# Mutating a helical minibinder against a MoaF-related domain

The target was a MoaF-related domain-containing protein from Algoriphagus: MNDSQTLDENSVTYNYPDLGTVKVDFQDGLLTYEWTEGHFAGLKREGYPYQSKLIGDKIYMFTWLEKPHYSFVTVVLNLTQNTMQSSAILNPQTEEEMSLFHSGNIKSHTLKQ

The starting design was a 63-residue minibinder: MSPKEMIPIVKAEMREIVRQFEALKEERARNGPDEDIDDAMVSLGALYMFLLSLLRKYERRAQ

In silico complex, binder last:
Amino acid sequence: MNDSQTLDENSVTYNYPDLGTVKVDFQDGLLTYEWTEGHFAGLKREGYPYQSKLIGDKIYMFTWLEKPHYSFVTVVLNLTQNTMQSSAILNPQTEEEMSLFHSGNIKSHTLKQ
Amino acid sequence: MSPKEMIPIVKAEMREIVRQFEALKEERARNGPDEDIDDAMVSLGALYMFLLSLLRKYERRAQ
């Protein structure tokens, strides 16, 4: 029926081993993230339009573009296993282009299971 | 250069990124929000994440 699933009014917190912890808040069609633990704790970015979709049983995907020309980020959440995967391309089509692949563990979330 | 020789080099670069990030954090605390500082912090975080992936690859190949 509905392949698109809003995450508005929810949050998820996940930890990347050896990197740190990120909290993502969804509201009004926008996301905000903050690194809350690790080397980058205190970095907060906000107000990014996002898209999301329930792509399987308790599996959500969300994606956003972080400023023109900097990064396109996709995160998949598996609420059954409490894992997440992220994929990002930063500065695409420039000499500074980077492709990132990282996995982590969900510490908490407000999504209905 | 061998994977084993690359590990300390990558680790040193990662430590330098942390130092630069902390310096930007202190600048932001003194002068308030600044879009250029925030962009630089994001770029440093992304580079650190890229180097961590590279480090993990070298560590696997060195076993």

The site combined target strand residues, including L19, W35, L43, R45, L90, M98, L100 and H102, with loop residues such as P17, D18, H39, F40 and A41. The binder's second helix lay across this largely hydrophobic surface, while its first helix met the loop around target F40.

All structures and binding outcomes described here came from computational prediction, not from experiment. Each variant carried one mutation and was compared with the current lead, initially the starting design.

## 1. F21L

F21L, in the binder's first helix, left predicted binding essentially unchanged. Phenylalanine had packed against target F40 and L43, whereas leucine reached only F40. Nearby, binder D38 picked up contact with target L43, and binder K25 moved its backbone hydrogen bond from target A41 to H39. An aromatic ring seemed dispensable here, but the mutation was not kept.

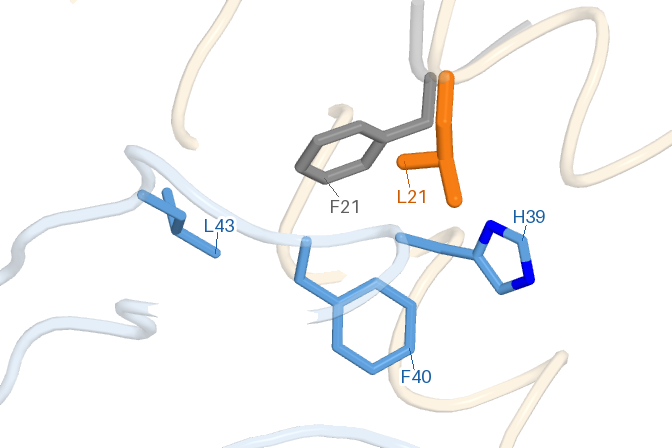
F21L beside target H39, F40 and L43, with the old side chain in gray, the new one in orange and target residues in blue. In every panel, a dashed line is a polar contact in that particular model; only those that persist from model to model count as bonds in the text.

## 2. L47P

Predicted binding was much weaker with L47P, in the second helix. Both residues only grazed target M98, though binder M49 lost its packing against target W35. The likelier cause lay in the backbone: proline has no amide hydrogen to donate and tends to kink a helix.

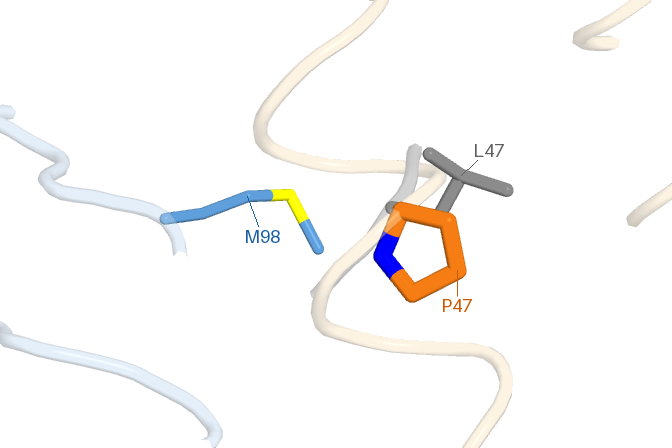
L47P near target M98.

## 3. F21Y

F21Y weakened predicted binding. Tyrosine still packed against target F40 and hydrogen-bonded to its backbone, but contact with target L43 disappeared, as did binder L52's contact with target L19. Leucine had given up L43 without penalty, so the trouble may have been the cost of accommodating a polar hydroxyl.

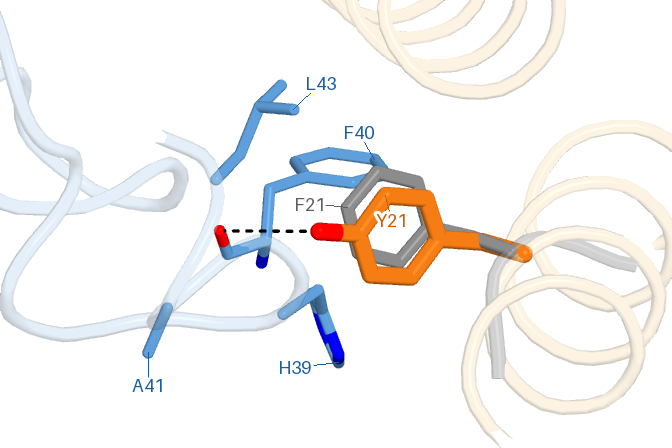
F21Y with target H39, F40, A41 and L43.

## 4. V42T

With V42T, in the second helix, predicted binding became stronger. Valine had packed against target L43 and R45. Threonine, similar in shape but bearing a hydroxyl, hydrogen-bonded to R45 and packed against target P68. Binder D38 also settled against that arginine, although binder M49 lost contact with target L100. A small polar group apparently suited this charged edge of the site, and the variant became the current lead.

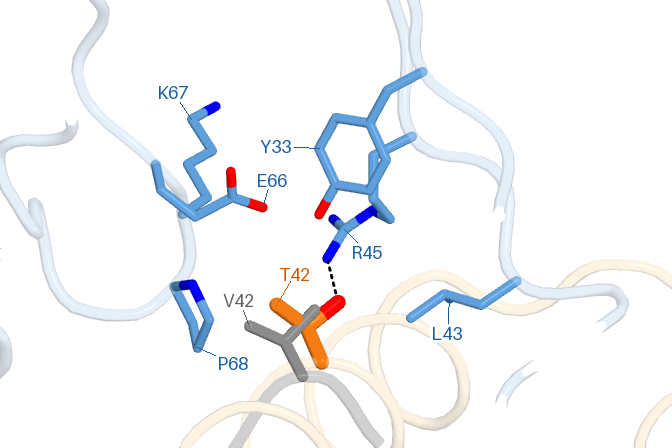
V42T among target L43, R45, E66 and P68.

## 5. K25M

K25M, in the first helix, made predicted binding far weaker. Lysine had donated a hydrogen bond to the backbone of target A41, which methionine's side chain cannot do. The binder adopted a different pose, with M25 against target P49 and L65, suggesting that the lysine had helped fix its orientation.

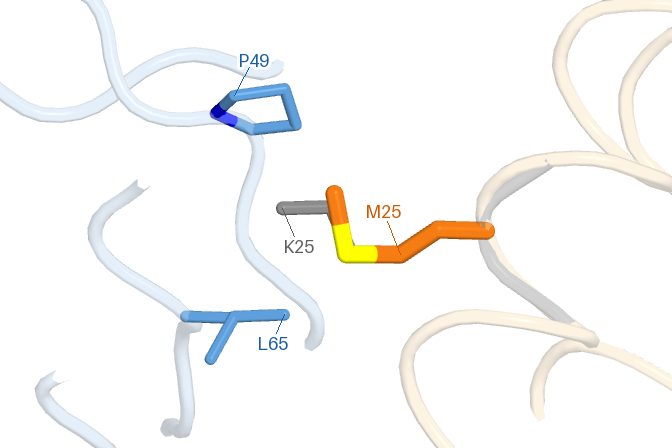
K25M with target P49 and L65, the old binder laid onto the new pose.

## 6. L47K

L47K made little difference to predicted binding, and the current lead stayed. Like leucine, lysine only brushed target M98. Tolerance of a charge at this second-helix position supported the idea that proline had disturbed the helix rather than removed a useful side chain.

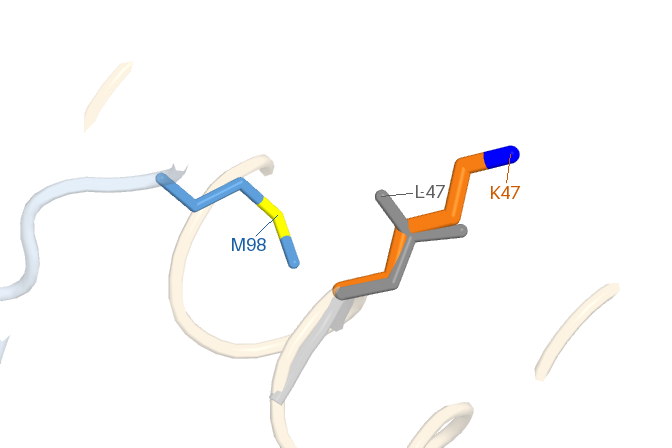
L47K next to target M98.

## 7. M49Y

Predicted binding fell sharply with M49Y, in the second helix. In the current lead, methionine packed against target Y16, L19, W35 and H102, and its backbone hydrogen-bonded to H102. Tyrosine kept the L19 and H102 packing, touched target L100 and hydrogen-bonded to target S86, but lost Y16 and W35. Binder M49's and S53's hydrogen bonds to H102 also vanished. The rigid ring probably fitted this pocket less well than a flexible, nonpolar chain.

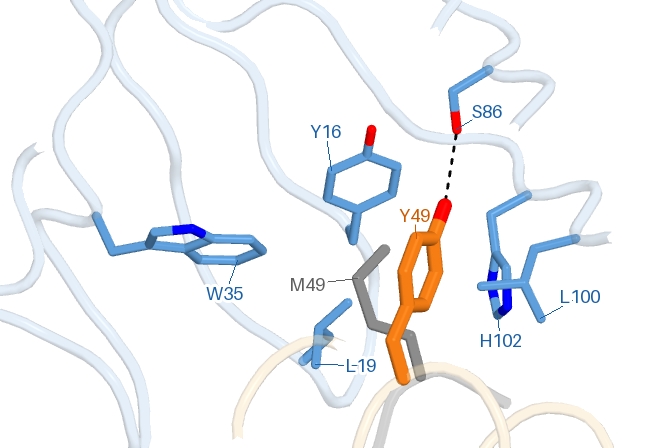
M49Y amid target Y16, L19, W35, S86, L100 and H102.

## 8. Y48L

Y48L, also in the second helix, gave much weaker predicted binding. Tyrosine had packed against target L19, H39 and F40 and hydrogen-bonded to H39. Leucine retained the H39 and F40 packing but neither reached L19 nor offered a hydroxyl. Either loss could have mattered, and this variant did not separate them.

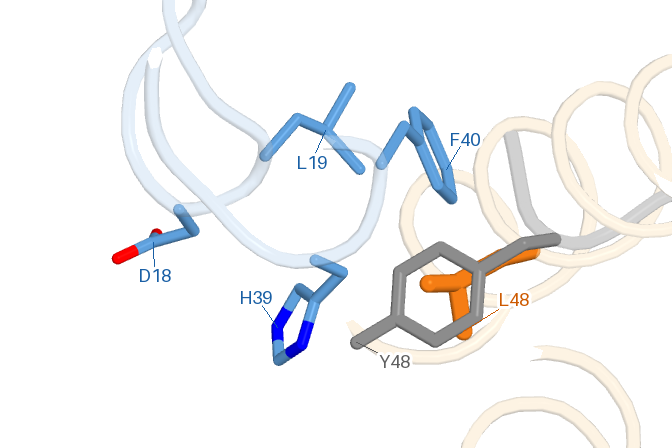
Y48L with target D18, L19, H39 and F40.

## 9. E59Q

Predicted binding held about steady with E59Q, which was not carried forward. Neither glutamate nor glutamine made lasting contact with the target from this position late in the second helix, so the charge presumably contributed little.

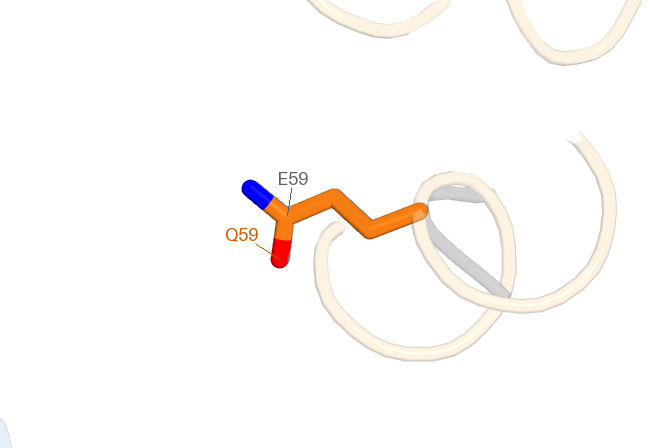
E59Q, with no target residue close enough to be drawn.

## 10. F50L

F50L, in the second helix, had no clear effect on predicted binding. Leucine packed against target M98 and L100, just as phenylalanine had. Elsewhere, binder E35 gained a salt bridge with target K67, while binder M49 lost contact with target W35. A smaller side chain seemed sufficient, though the current lead kept its phenylalanine.

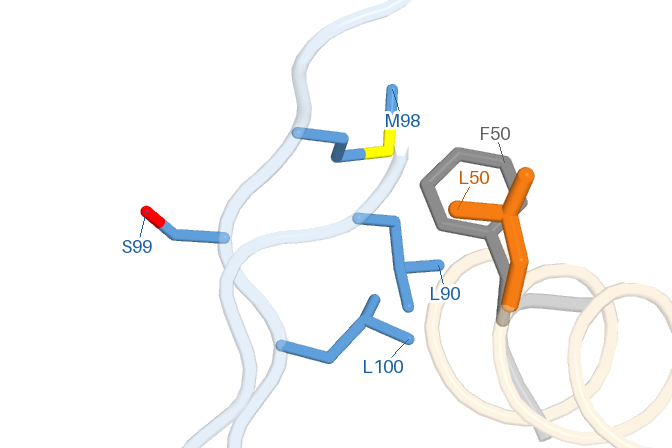
F50L beside target L90, M98 and L100.

## 11. M49Q

Under M49Q, predicted binding was far weaker. Glutamine packed against target L19, L100 and H102 and hydrogen-bonded to H102, but like tyrosine it lost target Y16 and W35. Binder D39, S43 and L52 also lost interactions. Since glutamine resembles methionine in length and flexibility, the pocket appeared to need nonpolar character as well as a suitable shape.

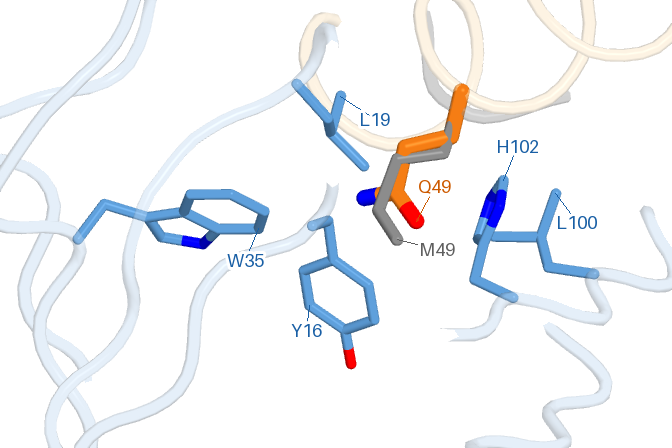
M49Q among target Y16, L19, W35, L100 and H102.

## 12. F50H

F50H left predicted binding about where it was and was not adopted. Histidine kept phenylalanine's contact with target M98 but not with L100. With both leucine and a polar ring accepted, binder position 50 looked much less demanding than its neighbour at 49.

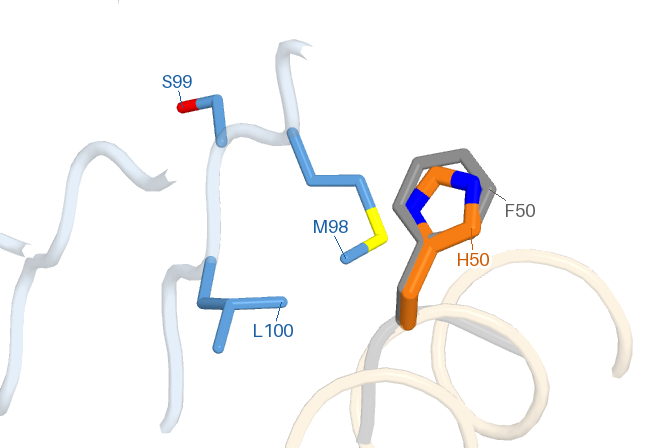
F50H near target M98, S99 and L100.

## 13. T42Q

T42Q led to weaker predicted binding. Threonine had hydrogen-bonded to target R45 and packed against P68. Glutamine hydrogen-bonded to target Y33, R45 and E66, but gave up P68, and binder D38 no longer packed against R45. The richer hydrogen bonding may not have repaid the cost of immobilizing a longer side chain and stripping away its water.

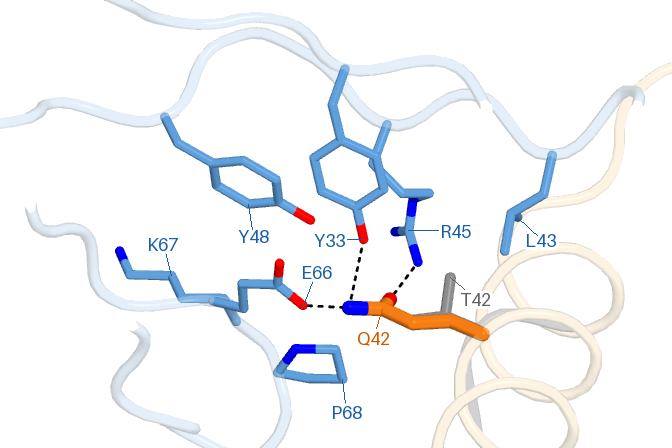
T42Q with target Y33, R45, E66 and P68.

## 14. K25F

Predicted binding was greatly weakened by K25F. Phenylalanine could not supply lysine's hydrogen bond to the backbone of target A41, and the model found no reliable placement for the binder. Together with the methionine variant, this pointed to a need for a polar group here, although charge and hydrogen bonding were not tested separately.

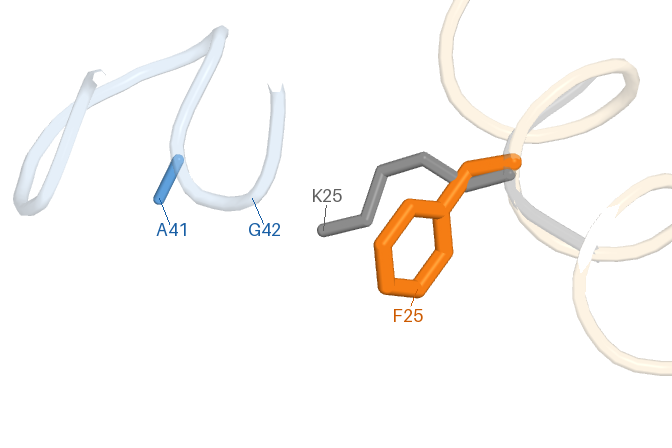
K25F near target A41 and G42, the variant laid onto the earlier design's pose.

## 15. G45W

G45W, in the second helix, produced far weaker predicted binding. Glycine had scarcely reached target F40, whereas tryptophan packed against target W35, F40, L43, L90 and L100. However, binder D38, D39 and S43 lost interactions with target R45, P68 and H69, respectively. The bulky ring may have wedged that stretch of helix away from the target.

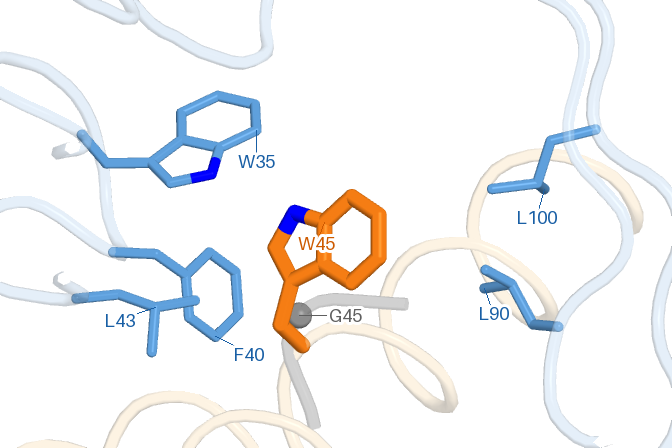
G45W amid target W35, F40, L43, L90 and L100.

## 16. V18A

Predicted binding weakened with V18A, in the first helix. Valine had rested against target H39, while the shorter alanine made only glancing contact. Binder M49 gained packing against target F40, but this apparently did not compensate for the reduced cover over the histidine.

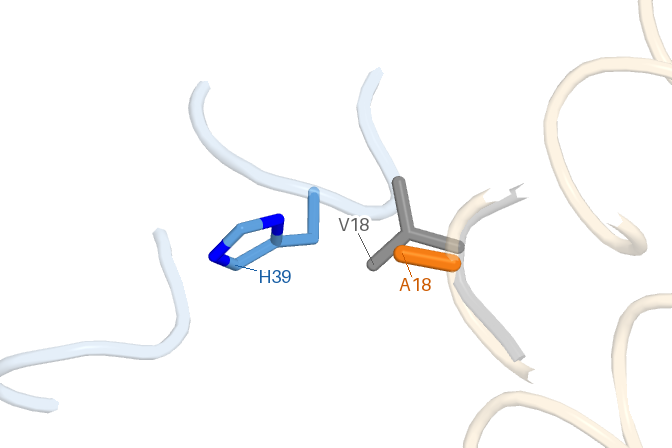
V18A beside target H39.

## 17. R56M

R56M resulted in weaker predicted binding. From the second helix, arginine had formed a salt bridge with target D18 and a hydrogen bond to the backbone of target P17. Methionine made no persistent contact. This acidic loop seemed to favor a long, positively charged hydrogen-bond donor.

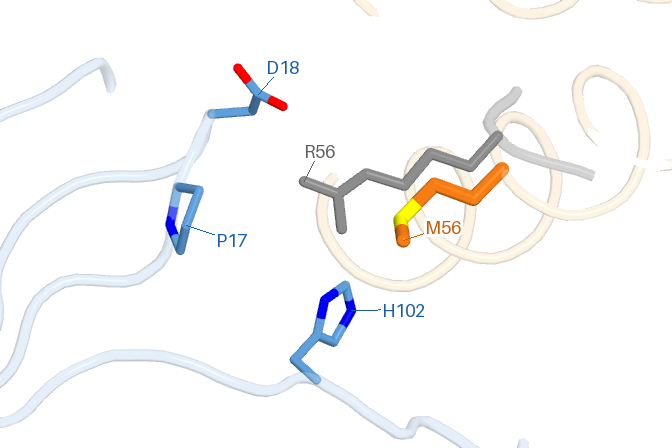
R56M with target P17, D18 and H102.

## 18. T42K

With T42K, predicted binding dropped steeply. Lysine formed a salt bridge with target E66, but replaced threonine's hydrogen bond to target R45 with a close approach of like charges. Binder E35 and D38 lost interactions with that arginine, and binder D39 lost target P68. Repulsion, added to the extra length shared with glutamine, plausibly explained the larger penalty.

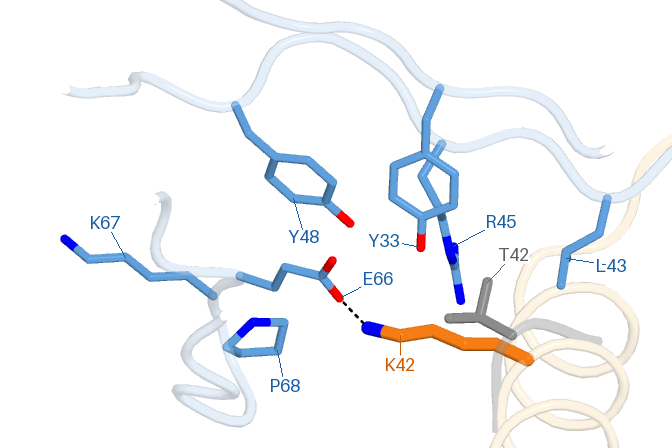
T42K among target Y33, R45, E66 and P68.

## 19. G45V

G45V strengthened predicted binding and became the current lead. Where glycine had hardly touched target F40, valine packed against both W35 and F40, and binder S43 gained packing against target H69. Valine probably filled a hydrophobic gap too small for tryptophan. The gain came even though binder A46 lost target L90 and binder Y48 lost both its packing and its hydrogen bond with target H39, which suggested that this bond was not essential.

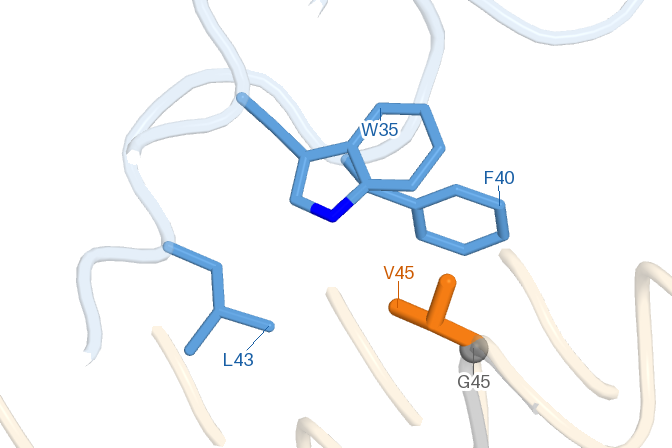
G45V with target W35, F40 and L43.

## The final design and what the target favors

The best design overall carried V42T and G45V. Its interface was modelled with confidence, and its predicted binding was far stronger than that of the starting design.

Final sequence: MSPKEMIPIVKAEMREIVRQFEALKEERARNGPDEDIDDAMTSLVALYMFLLSLLRKYERRAQ

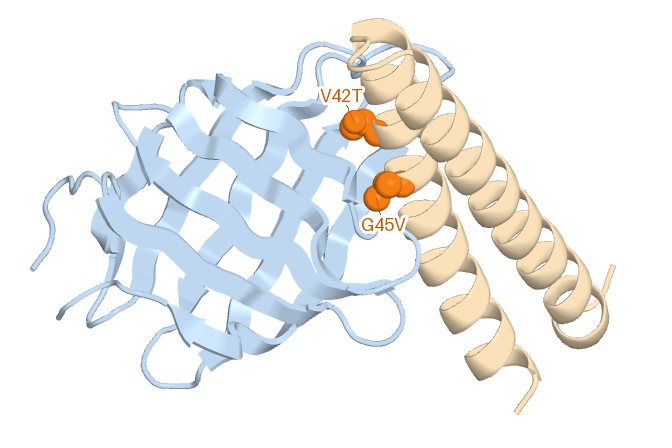
The whole final complex, with the target in pale blue, the binder in pale orange and the side chains that differ from the start as orange spheres.

The predictions favored a closely fitted hydrophobic centre. Binder position 49 preferred flexible, nonpolar methionine near target L19, L100 and H102. Position 45 preferred a compact hydrophobic side chain against target W35 and F40, and position 48 a tyrosine long enough to span target L19 and F40. On the first helix, valine at 18 covered target H39, while phenylalanine or leucine at 21 served against target F40.

Around that centre, the predictions favored specific polar partners: lysine at binder position 25 for the backbone of target A41, small polar threonine at 42 for target R45, and arginine at 56 for target P17 and D18. Binder positions 47, 50 and 59 were more permissive among the residues tried, proline aside.

The predictions argued against proline within the second helix, tryptophan at binder position 45, tyrosine at 21, tyrosine or glutamine at 49, smaller side chains at 18 or 48, and nonpolar replacements at 25 or 56. They also disfavored long side chains at 42, above all one that brought a positive charge beside target R45.